Substitutions in an antibody Fv against a TMTC2-like protein

The target is a protein O-mannosyl-transferase TMTC2-like sequence from Clupeocephala, possibly a single domain: MAQKAAELDSSESDVLFSAAHMLRQASLNEAVERYYGKAADLRPDHPAALMNLGVILHLNGKLKEAESNYLRVLQLKPDLITQSNLHKLWNVMQKQGLRASGT

The starting binder is an antibody Fv: VH: EVQLVQSGAEVKKPGASVKVSCKASGYLSIRDAIHWVRQAPGQGLEWIGGILLILGTTVYRRKFQGRVTMTADTSTSTVYMELSSLRSEDTAVYYCARAGLIAAFDVWGQGTLVTVSS VL: DVQVTQSPSSLSASVGDRVTITCRSSQSGSPYSIGDNISWYLHKPGKAPQLLIYEASNLASGVPDRFSGSGSGTDFTLTISSLQPEDFATYYCMQIGDSPITFGQGTKVEIK

Here is the predicted structure of the unmutated complex.
Amino acid sequence: MAQKAAELDSSESDVLFSAAHMLRQASLNEAVERYYGKAADLRPDHPAALMNLGVILHLNGKLKEAESNYLRVLQLKPDLITQSNLHKLWNVMQKQGLRASGT
Amino acid sequence: EVQLVQSGAEVKKPGASVKVSCKASGYLSIRDAIHWVRQAPGQGLEWIGGILLILGTTVYRRKFQGRVTMTADTSTSTVYMELSSLRSEDTAVYYCARAGLIAAFDVWGQGTLVTVSS
Amino acid sequence: DVQVTQSPSSLSASVGDRVTITCRSSQSGSPYSIGDNISWYLHKPGKAPQLLIYEASNLASGVPDRFSGSGSGTDFTLTISSLQPEDFATYYCMQIGDSPITFGQGTKVEIK
């Protein structure tokens, strides 16, 4: 039962991931955020799920939530793309007067 | 504004190691990353790796993996790059560079010539 | 690895000329990457590289406005609207939006 439930969660996460990717190509970013959010809930320590969620939160202007996802990715593994996105995010936060981590 | 000042030129024999320092002469944000780029004689620029200061995490170009180590001492605003098992083709000028709130290297050190010869 | 190819590899021009250098990446940036991550640098022998343009089109602080950048996707351009004697240098484009970070081969600009 537990192994089958874990297999279903992974398969459901993959389906949500694919659906969100198609919606992002169609520029439906609000729906993408919901699908990536669900995918990340199913795979809470998966760098790609966190990164996808971080990116869409960033694009949707939810800057503190995006920061949390990017930092979590970097704690799990080093990643240049995530570092670059995080720096751009911090630039936006600074321009808006939002407090970034490490300030 | 931030300036990066590197340690002086080094002459090494094959098989040795070199450790180059890069000291910031102003405030270096813990959200900055410091990268290392080299230029061998007659060649273009080659990225070696970088360190993100807030986490101390490093990313190295695959060809240097296992031979390079980057560390930071935030108390002295200094970053180090150590390259081991030196070969003659490692002869180059080594630069440190900052990546901050932009996706680019906006501040560069003056460069450190490392010469590897028998 | 994302390959970044510059064109031309060298050129000769006179003071006052308009100069255009192109940079082509082997693929668009990663779908995880936000925005365009191409930057342009000027490099003179014995000196550190100098940032000119970041994120494809933004002029770096202290850089004269005769320098401009354009492009998106895989094709990017650096333009010098009126070449000055101090612009004799090698120019590099760089992508930072995918690992590893890569530079173009360089374009040497010689003043006649």

Numbering runs sequentially along each chain, without an antibody scheme. Binder residues are marked VH or VL, and unmarked residues belong to the target. All structures and binding outcomes described here are computed, and none is measured.

The site is mostly helical and centres on the stretch from Leu80 to Asn91. In the starting model, side chains from both VH and VL surround Leu80. The VH loops meet Gln83, His87, Trp90 and Asn91, while CDR-L1 hydrogen-bonds to Asn85 and Lys88 and reaches across to the helix bearing Met51 and Leu59. Each round alters the running best and is compared with it.

Round 1 makes VH Leu101Ile in CDR-H3, where the leucine lies against Trp90 and Asn91. Predicted binding is essentially unchanged, and leucine stays. Isoleucine keeps both contacts and adds Gln94, which suggests that this surface accepts either aliphatic shape.

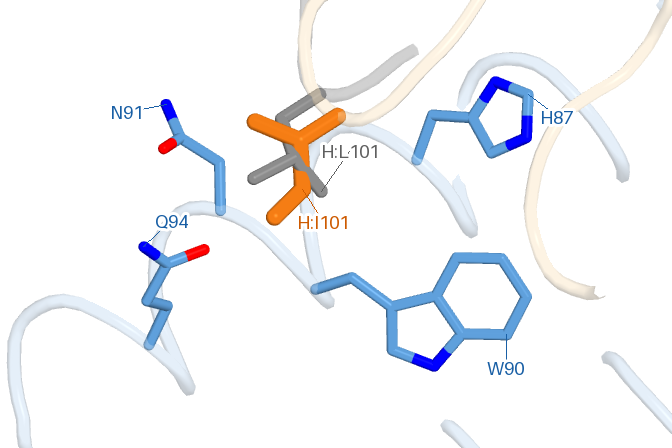
VH Leu101Ile beside His87, Trp90, Asn91 and Gln94, with the old side chain gray, the new one orange and target residues blue. Only one of the repeated predictions is pictured each time, with dashes for its possible hydrogen bonds; the text counts only contacts that most of the models share.

Round 2 combines VH Leu101Ile with VH Gly100Asp, at a glycine whose backbone hydrogen-bonds to His87. The pair gives a predicted loss and is dropped. The backbone bond survives, but since isoleucine alone is neutral, suspicion falls on the aspartate, whose charge may be costly to shield from water.

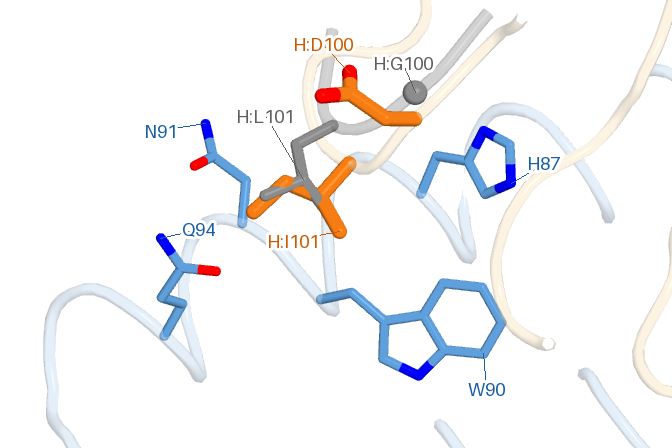
VH Gly100Asp and VH Leu101Ile near His87, Trp90, Asn91 and Gln94.

Round 3 replaces the same glycine beside His87 through VH Gly100Ser. A predicted gain follows, and this becomes the running best. The contacts are unchanged and do not explain it. A small, neutral side chain may restrain the loop better than glycine without the burden of a charge.

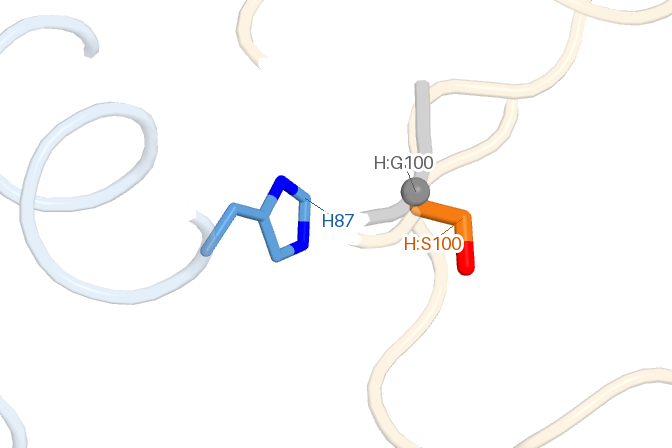
VH Gly100Ser next to His87.

Round 4 introduces VH Ala103Pro, at the fringe of Ser84 and Lys88, and VL Asp98Pro, at the fringe of Leu80 and Ile81. The prediction holds level, and neither is kept. The VH proline sits more closely against Ser84 and Lys88, and the VL proline against Ile81, with no evident net benefit.

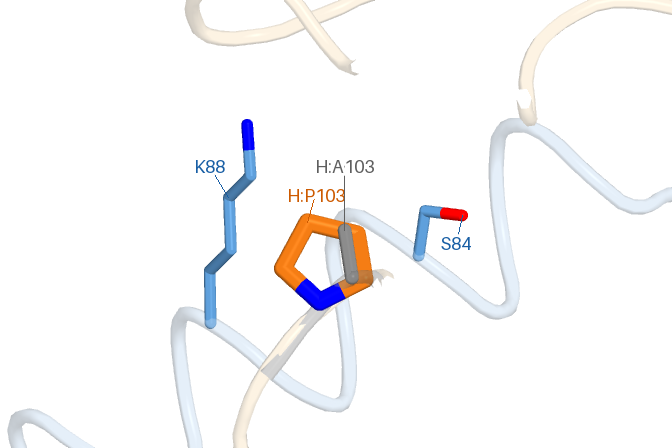
VH Ala103Pro beside Ser84 and Lys88.

Round 5 pairs VH Arg31Leu with VL Ser99Ile. The CDR-H1 arginine lies along Trp90, Ala100 and Thr103 and has a backbone hydrogen bond with His87, while the CDR-L3 serine touches Leu80. The predicted loss is large, and both are discarded. The variant cannot be placed reliably on the target, so its contacts are unknown and neither substitution can be singled out.

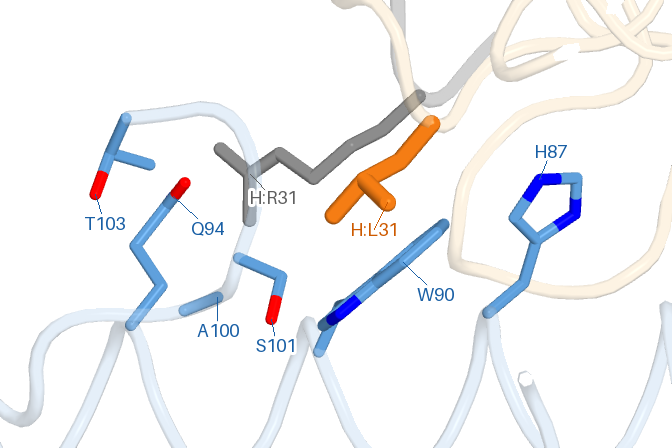
VH Arg31Leu, superimposed on the earlier pose, near His87, Trp90, Ala100 and Thr103.

Round 6 tries VH Arg31Trp at that arginine, together with VL Tyr32Phe, where the tyrosine contacts Met51 and Asn52 and has a backbone bond with Asn85. Again there is a large predicted loss, and the running best stands. No dependable binding geometry emerges. Both variants lacking the arginine fare badly, hinting that its long, polar side chain matters, although each carries a second change.

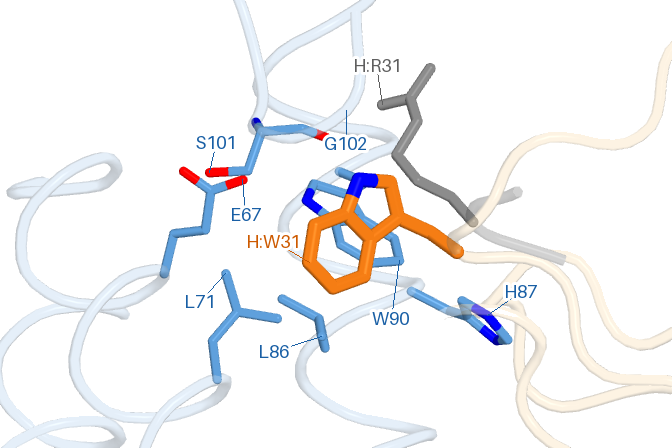
VH Arg31Trp, overlaid on the earlier pose, among Leu71, His87, Trp90 and Ser101.

Round 7 combines the reversion VH Ser100Gly, beside His87, with VL Asn37Asp, at an asparagine that hydrogen-bonds to Lys88. The result is a predicted loss, so neither is adopted. The aspartate forms a salt bridge with Lys88 and a hydrogen bond to Ser84, and the glycine retains the bond to His87. Undoing the earlier serine gain could account for the outcome, leaving the aspartate's own effect uncertain.

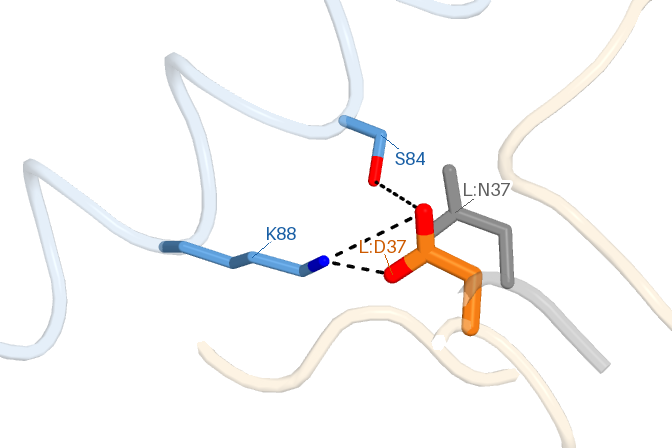
VL Asn37Asp with Ser84 and Lys88.

Round 8 makes VL Ser33Ala, at a CDR-L1 residue that only grazes Ile81 and Asn85. Neither gain nor loss is predicted, and serine remains. Alanine is just as peripheral, so the hydroxyl probably contributes little.

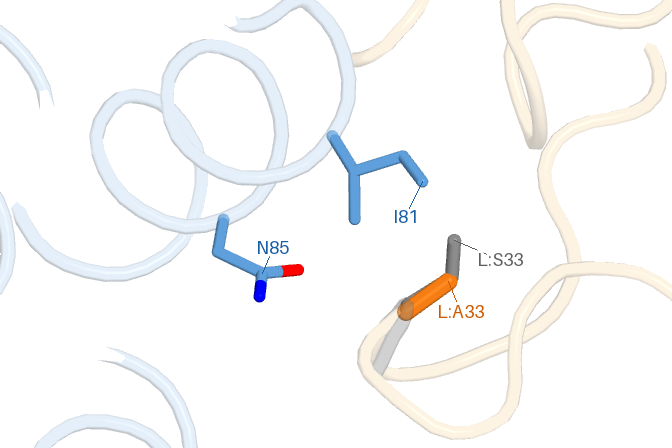
VL Ser33Ala near Ile81 and Asn85.

Round 9 joins VL Ile34Met to VL Glu55Arg. The isoleucine rests against His58, Leu59 and Asn85, with backbone bonds to Asn85 and Lys88, and the CDR-L2 glutamate lies against Lys88. A large predicted loss rules the pair out. The modelled placement is too uncertain to read contacts from. Arginine might repel Lys88, or flexible methionine might fill the space less well than branched isoleucine.

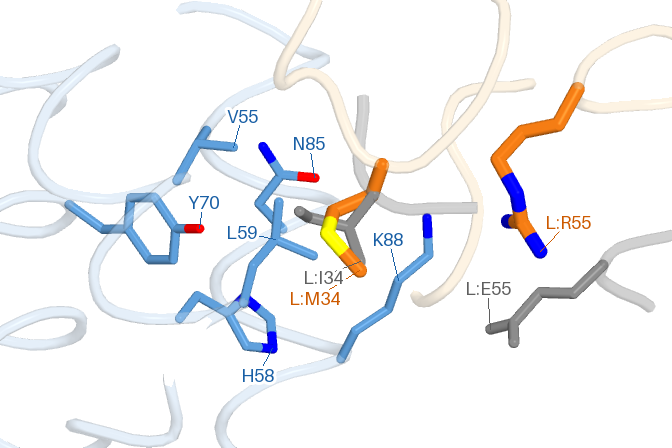
VL Ile34Met and VL Glu55Arg with His58, Leu59, Asn85 and Lys88.

Round 10 makes VH Ala99Ile and VL Gly97Ser, at residues in marginal contact with His87 and Ile81 respectively. Together they bring a predicted gain and enter the running best. The isoleucine now lies against His87, while the serine stays marginal. Elsewhere, VH Leu101 gains a backbone bond to Asn91, VH Ala103 meets Lys88 and VL Ile96 meets Leu80, although VH Val59 leaves Pro78. Filling space beside His87 is a plausible cause, but the credit belongs to the pair.

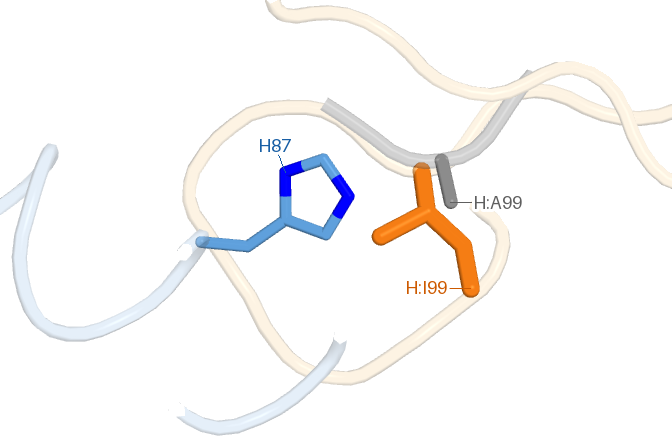
VH Ala99Ile beside His87.

Round 11 tests VL Tyr32Gln, at the ring touching Met51 and Asn52, with VL Ile101Tyr, at a side chain touching Leu80. Predicted binding stays about the same, and neither is carried forward. Glutamine keeps the Met51 contact and hydrogen-bonds to Asn52; the new tyrosine keeps Leu80 and hydrogen-bonds to Ser84. These additions may be offset as VL Ile96 withdraws from Leu80 and Ser84.

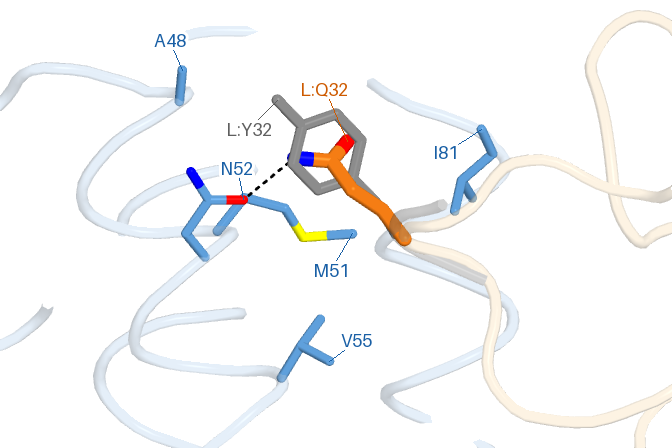
VL Tyr32Gln near Met51, Asn52, Val55 and Ile81.

Round 12 lengthens the amide that hydrogen-bonds to Lys88, through VL Asn37Gln. This single methylene produces a large predicted loss, and asparagine is retained. Glutamine still touches Lys88 but bonds to Ser84 instead, and both VH Trp47 and VL Ile96 lose Leu80. The longer side chain seems to misplace the amide and disturb packing nearby.

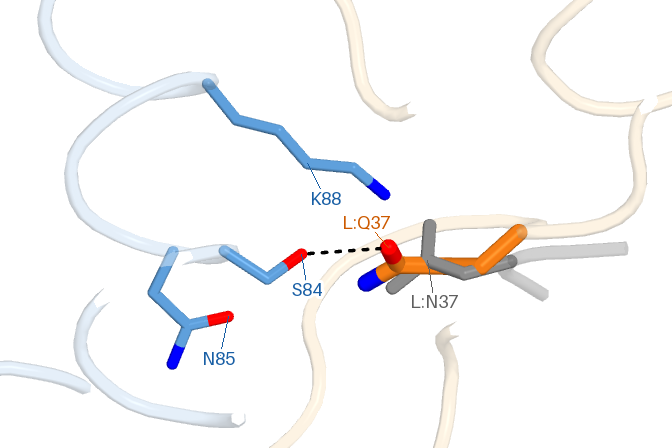
VL Asn37Gln with Ser84, Asn85 and Lys88.

Round 13 combines VH Ile30Gln, at a contact with Gly102, and VL Glu55Trp, at a glutamate now salt-bridged to Lys88. The variant is set aside with a large predicted loss. Tryptophan touches Lys88 and Asn91 but cannot pair with the charge, and glutamine scarcely reaches Gly102. CDR-H3 also loses its backbone bonds to His87 and Asn91. Taken with round 9, this suggests a preference for an acid near Lys88, though neither round isolates it.

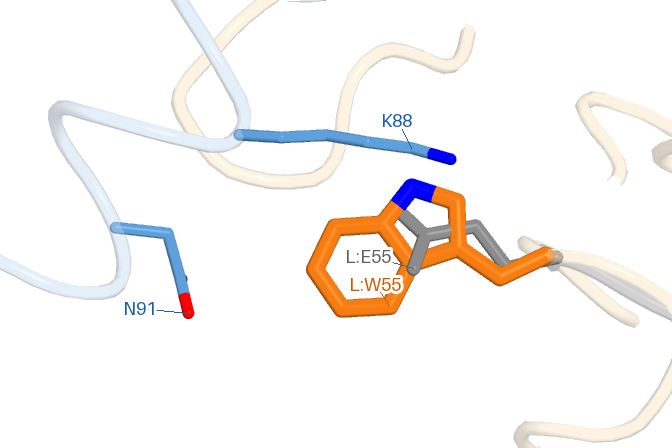
VL Glu55Trp beside Lys88 and Asn91.

Round 14 makes VH Leu52Val in CDR-H2, where leucine spans Gln83 and Trp90. A loss is predicted, and leucine stays. Valine holds only Gln83, probably because it is too short to cover the same surface.

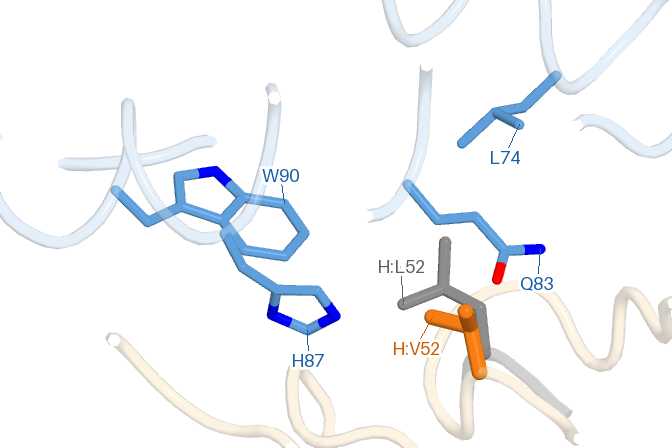
VH Leu52Val among Leu74, Gln83, His87 and Trp90.

Round 15 alters CDR-L3 with VL Ser99Asp and VL Pro100Ser. The serine rests against Leu80, which the proline only brushes. The outcome is a predicted gain, and both join the running best. Neither new residue makes much contact with Leu80, but VH Leu55 reaches Leu71, and VH Thr57 and VH Val59 meet Pro78, while some contacts with Val55, Ser84 and Lys88 lapse. The benefit may be indirect, with an altered loop letting the Fv settle toward CDR-H2.

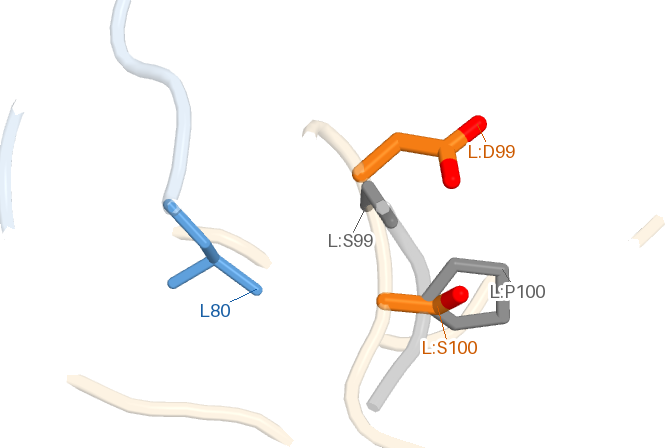
VL Ser99Asp and VL Pro100Ser near Leu80, with the previous binder superimposed on the new pose.

Round 16 pairs VH Ala33Ile, at a methyl group just reaching Gln83 and His87, with VH Thr57Met, at a contact with Pro78. The predicted loss is large, and the pair is dropped. Isoleucine presses against Gln83 and His87, and methionine adds Leu74. However, CDR-H2 loses contacts with Leu71 and Ser101, the backbone bond to Asn91 disappears, and VL Asp98 approaches the like-charged Asp79. The extra bulk appears to shift the binder.

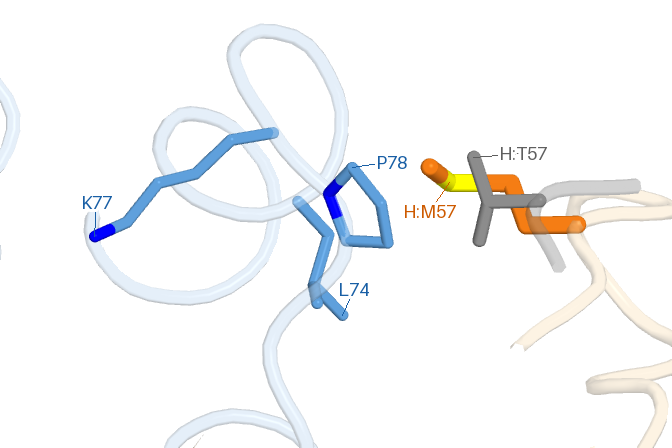
VH Thr57Met with Leu74, Lys77 and Pro78.

Round 17 makes VH Ala33Leu alone, at the same light contact with Gln83 and His87. It too gives a large predicted loss, so alanine remains. Leucine engages both residues, but VH Leu52 loses Gln83, and the CDR-H2 contacts with Leu71 and Ser101 again vanish. A larger side chain here probably displaces that neighbouring loop, which would also fit round 16.

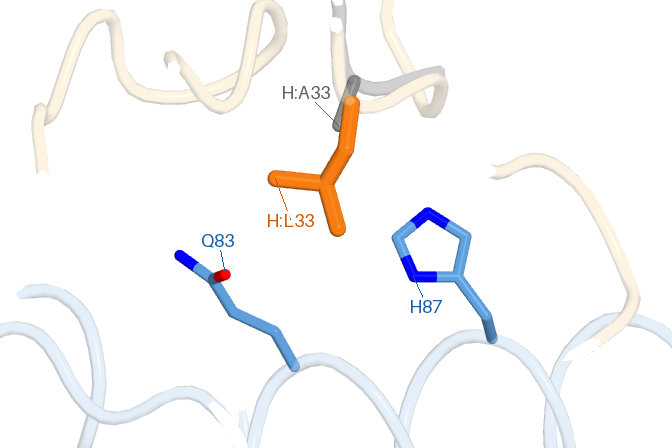
VH Ala33Leu beside Gln83 and His87.

The best design overall comes from round 15 and carries VH Ala99Ile, VH Gly100Ser, VL Gly97Ser, VL Ser99Asp and VL Pro100Ser. It shows a large predicted gain over the start, with a confidently modelled interface.

Its sequence is: VH: EVQLVQSGAEVKKPGASVKVSCKASGYLSIRDAIHWVRQAPGQGLEWIGGILLILGTTVYRRKFQGRVTMTADTSTSTVYMELSSLRSEDTAVYYCARISLIAAFDVWGQGTLVTVSS VL: DVQVTQSPSSLSASVGDRVTITCRSSQSGSPYSIGDNISWYLHKPGKAPQLLIYEASNLASGVPDRFSGSGSGTDFTLTISSLQPEDFATYYCMQISDDSITFGQGTKVEIK

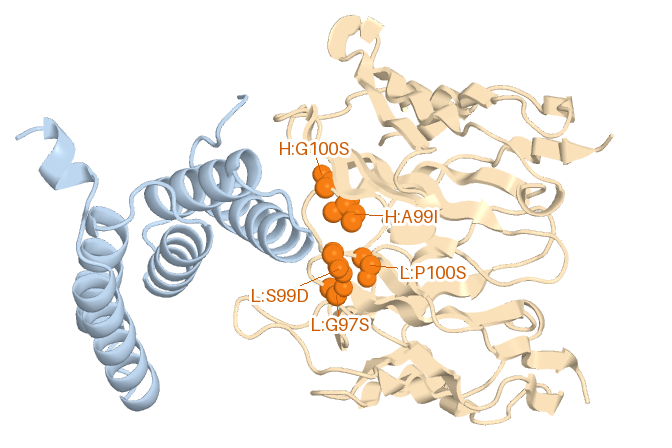
The final complex, with the target pale blue, the binder pale orange and side chains that differ from the start as orange spheres.

The predictions favor a binder that holds the helix from Leu80 to Asn91 through nonpolar contacts and well-placed hydrogen bonds. VH Trp47, VH Val59, VL Ile96 and VL Ile101 give Leu80 a hydrophobic surround. Around His87 and Trp90, the preferred arrangement has small, neutral VH Ser100, leucine or isoleucine at VH 101, and the reach of VH Leu52 beside Gln83. At Lys88, it has the short amide of VL Asn37 and probably the acid of VL Glu55. Long, basic VH Arg31, branched VH Ile99 and VL Ile34, and the polar CDR-L3 substitutions are also favored, although only on the evidence of paired changes.

The predictions disfavor bulk at VH 33, a negative charge at VH 100, a shorter side chain at VH 52 and a longer amide at VL 37. Added contacts alone are a poor guide on this surface: a larger side chain appears useful only where it leaves the neighbouring loops seated on the target.